# Designing a minibinder for a C-methyltransferase domain-containing protein

The target is a C-methyltransferase domain-containing protein, or possibly one domain of it.

Target sequence: MKPSIYSTFGRNVRRAKAELSEFITDQIKNGKTVYVYGASTRGNTILQYCRLDHRLIKKATDANPEKWGLRTPGTEIPIVSKEEARRDNPDFFLVLPHHFLKEITREEEKYLESGGKFIVPLPRFQVLETN

Starting binder: VLFFDIDPDEATLDELLEILFSYEFFFEINGEDVDEELYDRLEREMNRIYRAYYRRRGLFFDP

Predicted complex (target, then binder):
Amino acid sequence: MKPSIYSTFGRNVRRAKAELSEFITDQIKNGKTVYVYGASTRGNTILQYCRLDHRLIKKATDANPEKWGLRTPGTEIPIVSKEEARRDNPDFFLVLPHHFLKEITREEEKYLESGGKFIVPLPRFQVLETN
Amino acid sequence: VLFFDIDPDEATLDELLEILFSYEFFFEINGEDVDEELYDRLEREMNRIYRAYYRRRGLFFDP
Repeated sequence: MKPSIYSTFGRNVRRAKAELSEFITDQIKNGKTVYVYGASTRGNTILQYCRLDHRLIKKATDANPEKWGLRTPGTEIPIVSKEEARRDNPDFFLVLPHHFLKEITREEEKYLESGGKFIVPLPRFQVLETN
Repeated sequence: VLFFDIDPDEATLDELLEILFSYEFFFEINGEDVDEELYDRLEREMNRIYRAYYRRRGLFFDP
């Protein structure tokens, strides 16, 4: 294996995985619900690496209607509309398209104001809430 | 550069996933600081590993 995978960088990568996996698993264990926000190909790799599949996360939402009714690759999470996901009112959205976090925060303002929270895995693990 | 020296057909699937997540993590932290030529080389390598991983899983990859 390359030296970089065992370097400080590689340790930070594995720490990021552990932080995300442990937080979500703990929330599910405590009866909280987590849905995925954004079902992109690269965001789906995060789910696979962290072993976050349909047994833990029950729905993913995506703006693309062509994806509704399909499942996330490798993790088999059903993909639904944003309207359905909001109606279900999960305790957390795991925000995979983190580059657009500002826009997503604005779009989901009502969800956040009602007590919903975001899990943001990158660049640093964080949990966002308005209240 | 020499970020990973691994044969994607011989590596375990878990090793490939760690490499792919490492690329995403790297670009998120350093993407604006990497010159364009290096960025393009790393992205090509990342996509090569993505294609190998999805091929071995029997999953569709659309970059």

All structures and binding effects here are predictions from modelled interfaces, not measurements.

## Step 1: Tyr53 to Leu

Q: Tyr53, in the binder's second helix, packs against and hydrogen-bonds to target Gln48. Is Tyr53 to Leu predicted to enhance affinity, reduce it or leave it alone?

A: Reduce it, so the starting design remains the running best. No reliable pose emerges, but Leu may lack the reach and polarity that suit Gln48.

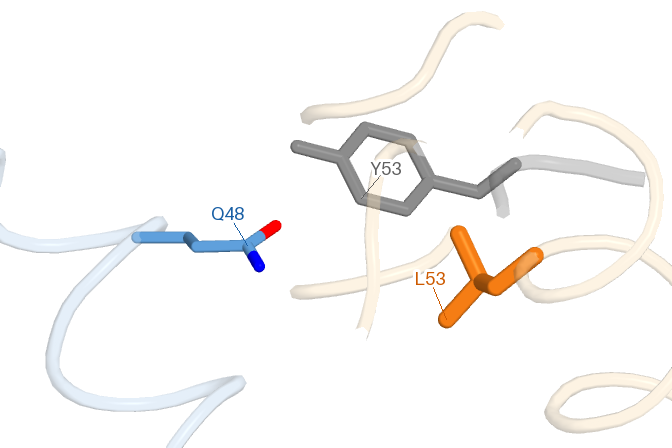
Tyr53 to Leu beside target Gln48, with the old side chain gray, the new one orange and target residues blue. Dashes in these pictures mark polar contacts in a single prediction; the text counts only contacts that most of the models share.

## Step 2: Phe4 to Leu and Leu17 to Gln

Q: Binder loop residue Phe4 touches target Ile5, while Leu17, in the first helix, meets target Gln48 and Tyr49. Should this variant bind more or less avidly than the running best?

A: Less avidly, by prediction, with no dependable pose. Either substitution could weaken hydrophobic packing.

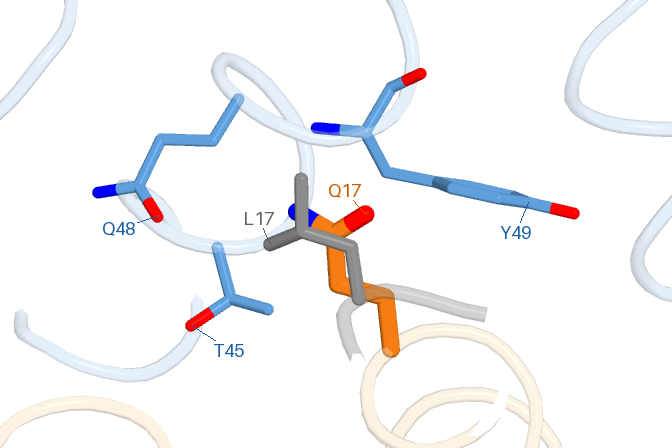
Leu17 to Gln near target Thr45, Gln48 and Tyr49.

## Step 3: Ile29 to Ala

Q: Ile29, in the binder's first helix, has no consistent target contact. What's the verdict on Ile29 to Ala?

A: Favourable: predicted binding improves, and this becomes the running best. Ala only grazes target Pro123, which hardly explains the gain.

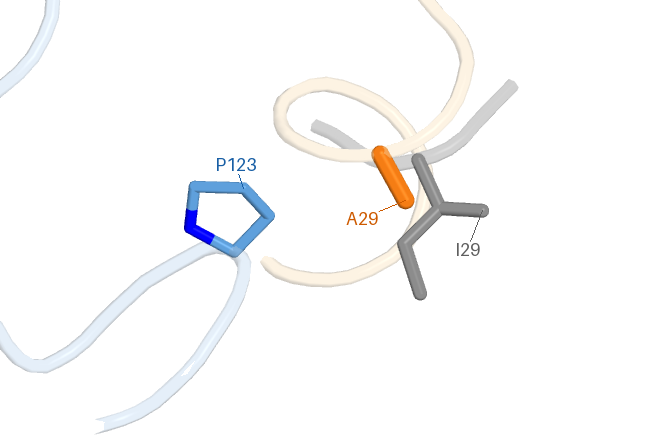
Ile29 to Ala near target Pro123.

## Step 4: Val1 to Met

Q: The binder's N-terminal Val1 makes no lasting target contact. Which ranks higher, the Met variant or the running best?

A: Neither; their predicted binding looks equivalent, so Val stays. Met also finds no partner, although binder Tyr54 gains a hydrogen bond to the backbone of target Thr41.

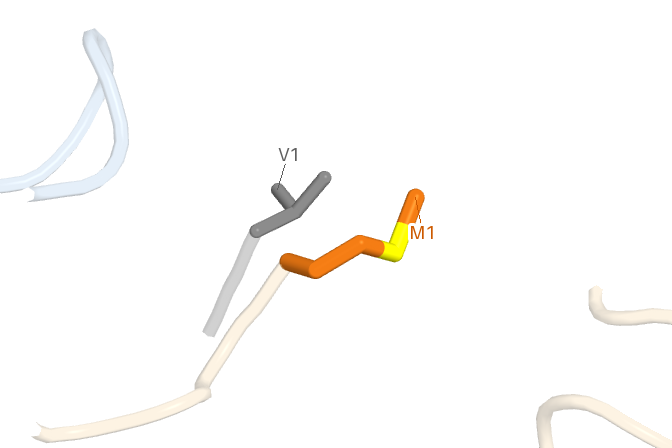
Val1 to Met, with no target residue close enough to draw.

## Step 5: Leu59 to Lys

Q: Leu59, in the binder's C-terminal loop, rests against target Gly74. Does the Lys variant hold on more tightly?

A: Seemingly not; its predicted grip loosens, and Leu stays. The pose is uncertain, but a charged side chain may suit this small loop surface poorly.

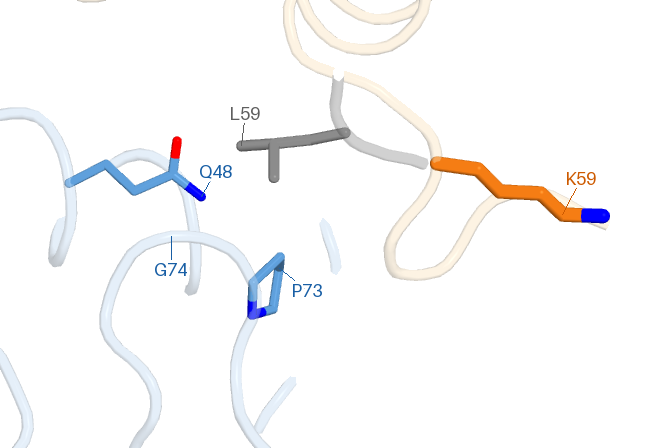
Leu59 to Lys near target Gln48, Pro73 and Gly74.

## Step 6: Glu24 to Gln

Q: Glu24, in the binder's first helix, packs against target Arg42 and forms a salt bridge with it. How would you categorise Glu24 to Gln?

A: Affinity-neutral in the prediction, so Glu stays. Gln hydrogen-bonds to target Thr45 and the Arg42 backbone and touches Ile46, perhaps offsetting the lost salt bridge.

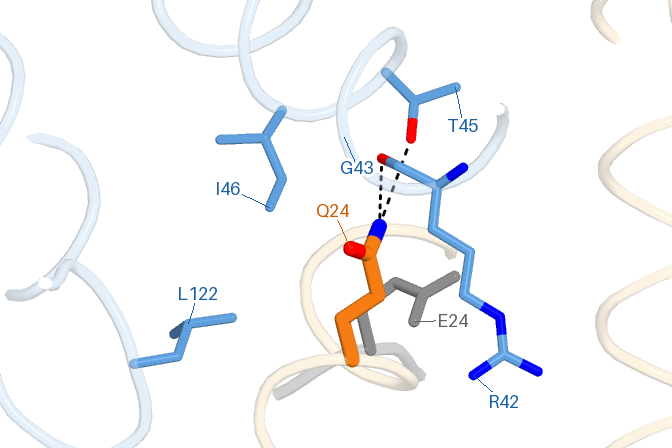
Glu24 to Gln among target Arg42, Thr45 and Ile46.

## Step 7: Glu18 to Pro and Ser22 to Trp

Q: In the binder's first helix, Glu18 forms a salt bridge with target Arg14 and a hydrogen bond with Tyr49, while Ser22 touches target Phe9. Would you expect more avid or less avid binding?

A: Far less avid, as modelled, with no trustworthy pose. Pro gives up those polar bonds and may distort the helix, while Trp may crowd the interface. Their effects cannot be separated.

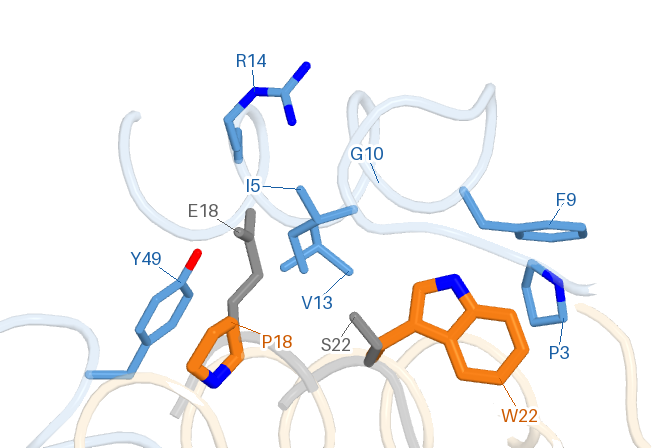
Glu18 to Pro and Ser22 to Trp near target Phe9, Arg14 and Tyr49.

## Step 8: Glu15 to Ile

Q: Glu15, also in the binder's first helix, lies against target Ile5. What's the verdict on Glu15 to Ile?

A: Very unfavourable, with much weaker predicted binding and no settled pose. The old contact does not explain so large a loss, and a hydrophobic neighbour evidently need not favour a hydrophobic partner.

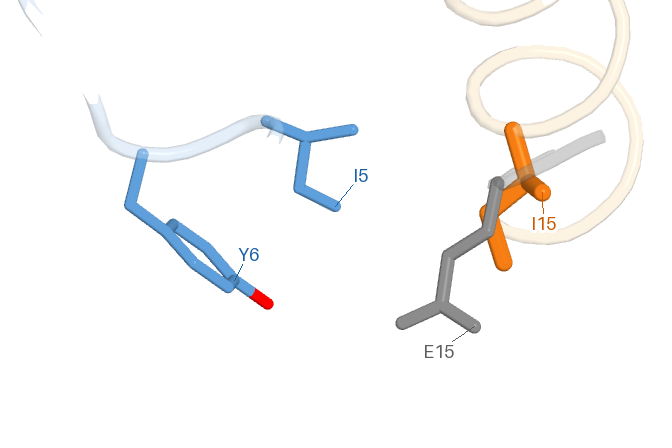
Glu15 to Ile near target Ile5 and Tyr6, with the variant laid onto the earlier design's pose.

## Step 9: Glu28 to Leu and Leu59 to Gln

Q: Binder Glu28, in the first helix, hydrogen-bonds to target His98 and touches Leu122 and Pro123; binder Leu59 meets target Gly74. Which binds more strongly, this variant or the running best?

A: The running best, by prediction. Leu28 keeps the packing and adds target His99 but loses the hydrogen bond, while Gln59 shifts to target Pro73. Either could be responsible, though a polar residue at 59 again accompanies a loss.

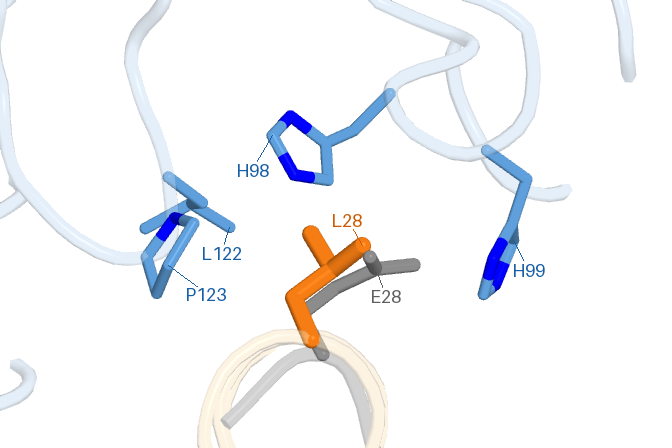
Glu28 to Leu among target His98, His99, Leu122 and Pro123.

## Step 10: Tyr50 to Arg

Q: Tyr50, in the binder's second helix, packs against target Arg42 and Thr45 and hydrogen-bonds to the latter. Does the Arg variant hold on more tightly?

A: Seemingly yes, in the prediction, making it the running best. Arg keeps the Thr45 bond and packs against target Thr41, while binder Glu24 now touches Thr45. Arg's flexibility may let the helices settle better, even though binder Tyr53 and Arg57 lose their hydrogen bonds to target Gln48.

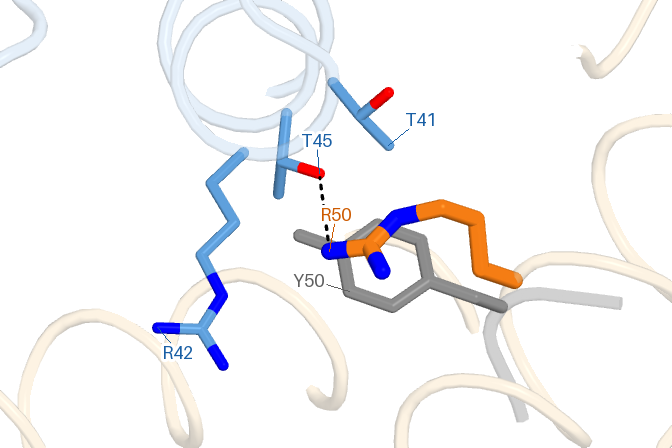
Tyr50 to Arg beside target Thr41, Arg42 and Thr45.

## Step 11: Phe25 to Leu

Q: Phe25, in the binder's first helix, nestles among target Phe9, Asn12, Val13, Ala16 and Leu122. Does Phe25 to Leu enhance affinity, reduce it or neither?

A: Neither, as computed, so Phe stays. Leu retains only the Val13 contact, suggesting that a smaller hydrophobic side chain suffices here.

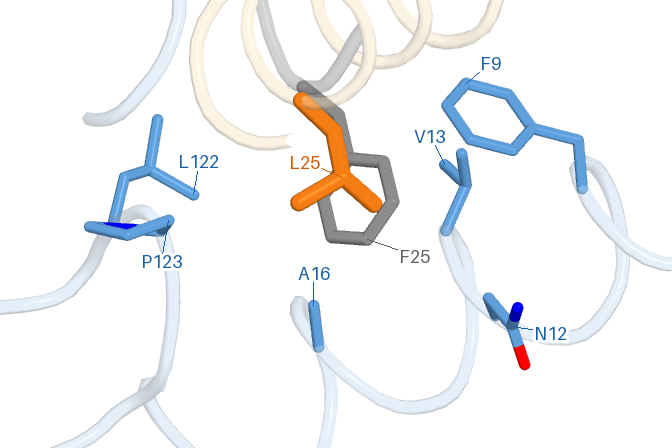
Phe25 to Leu among target Phe9, Asn12, Val13, Ala16 and Leu122.

## Step 12: Glu24 to Gln and Asp62 to Leu

Q: Binder Glu24 has its salt bridge to target Arg42 and touches Thr45; Asp62, in the binder's C-terminal loop, just brushes target Thr41. Should this variant bind more or less avidly?

A: Far more avidly, by prediction, and both substitutions enter the running best. Gln24 again hydrogen-bonds to target Thr45 and the Arg42 backbone. Leu62 settles among target Ala39, Lys67, Leu70, Pro73 and Ile79, while binder Pro63 gains contact with target Glu66 and Lys67.

Burying Leu in this largely nonpolar pocket, where a carboxylate would be costly, probably drives the gain. Gln24 alone was neutral, though on an earlier design, so it may still contribute.

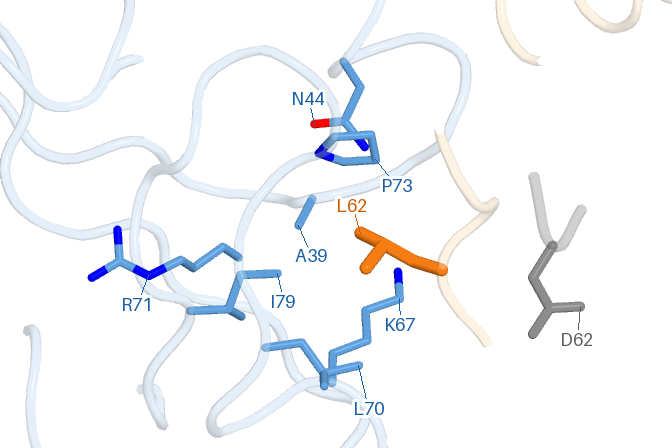
Asp62 to Leu among target Ala39, Lys67, Leu70, Pro73 and Ile79, with the old binder laid onto the new pose.

## Step 13: Leu2 to Pro

Q: Leu2, in the binder's N-terminal loop, touches target Pro3 and Phe9. What's the verdict on Leu2 to Pro?

A: Neutral. Predicted binding is about the same, and Leu stays. Pro meets target Tyr6 instead, perhaps an even trade.

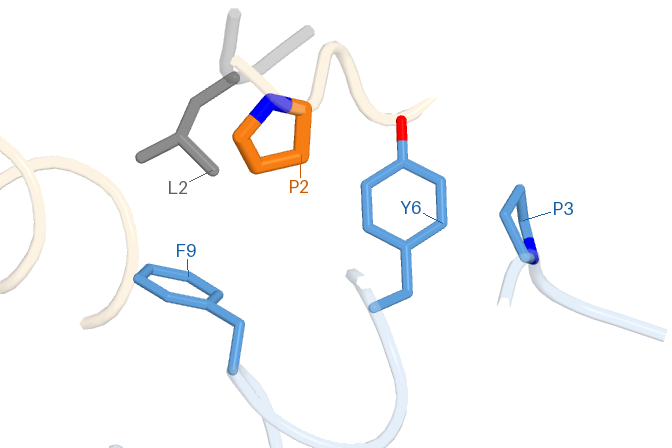
Leu2 to Pro near target Pro3, Tyr6 and Phe9.

## Step 14: Asn47 to Asp

Q: Asn47, in the binder's second helix, has no regular target partner. How does the Asp variant rank against the running best?

A: They look equivalent in predicted strength, so Asn stays. Asp makes no steady contact either, which probably leaves its charge with little influence.

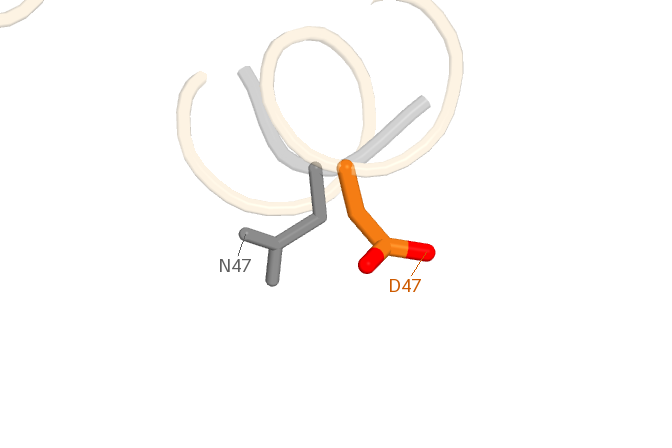
Asn47 to Asp, with no target residue near enough to show.

## Step 15: Pro8 to Ile and Glu28 to Ala

Q: Binder loop residue Pro8 has no stable target contact, while binder Glu28 now only packs against target His98, Leu122 and Pro123. Does this variant hold on more tightly?

A: Seemingly not; its predicted grip stays similar, and neither substitution is kept. Ile8 finds no partner and Ala28 touches the same target residues, so Glu's length and charge may be dispensable in this design.

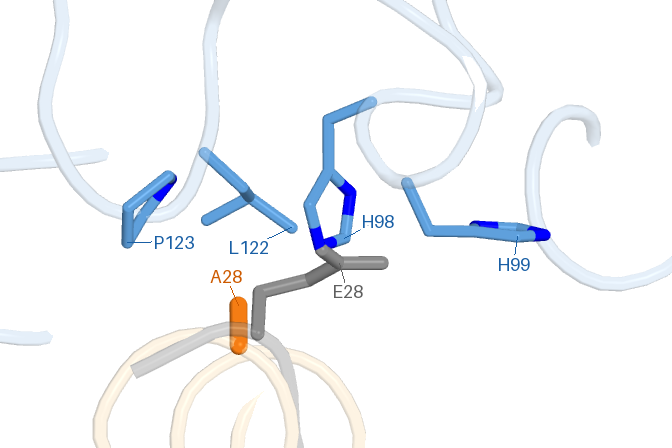
Glu28 to Ala near target His98, Leu122 and Pro123.

## Step 16: Phe60 to Glu

Q: Phe60, in the binder's C-terminal loop, skims target Pro73. How would you categorise Phe60 to Glu?

A: Affinity-neutral, as modelled, so Phe stays. Glu makes similarly faint contact, suggesting that this position faces mostly away from the target.

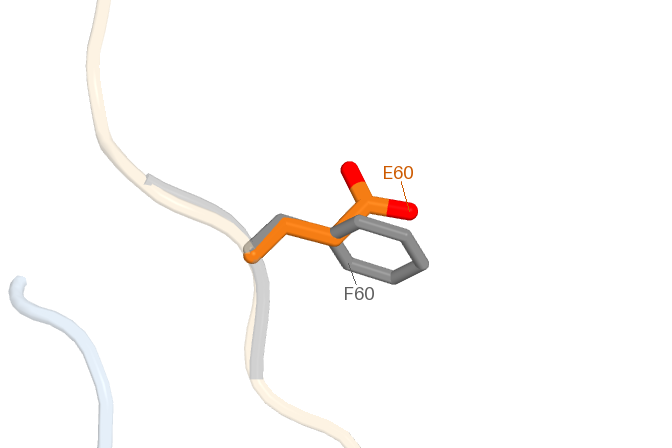
Phe60 to Glu, with no target residue within drawing range.

## What this target wants from a binder

The overall best comes from step 12 and carries Glu24 to Gln, Ile29 to Ala, Tyr50 to Arg and Asp62 to Leu. It has a confidently modelled interface and is predicted to bind far better than the start.

Final binder: VLFFDIDPDEATLDELLEILFSYQFFFEANGEDVDEELYDRLEREMNRIRRAYYRRRGLFFLP

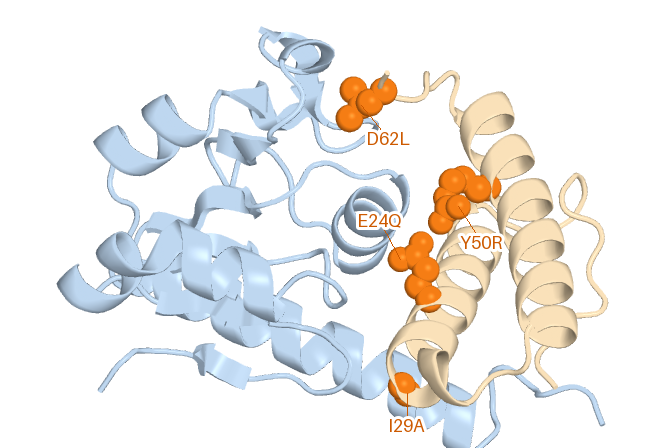
The final complex, with the target pale blue, the binder pale orange and side chains that differ from the start as orange spheres.

The predictions favour a hydrophobic side chain at binder position 62, filling the target pocket around Leu70, Pro73 and Ile79. They favour this alongside Gln24 and Arg50, both hydrogen-bonding to target Thr45, and a small Ala at 29.

In the modelled complex, binder Leu17, Phe21 and Phe25 cover the target surface around Val13, Ala16, Ile46 and Tyr49, with Leu tolerated at 25. Binder Asp14, Glu18 and Glu43 supply negative charge to target Arg51, Arg14 and Arg42, respectively, though none was changed alone.

The predictions favour keeping binder Glu15, Tyr53 and a nonpolar Leu59, while positions 1, 2, 47 and 60 tolerate the substitutions tried. They argue against Ile at 15, Leu at 53 and Lys at 59, and against pairing Leu4 with Gln17, Leu28 with Gln59 or, especially, Pro18 with Trp22.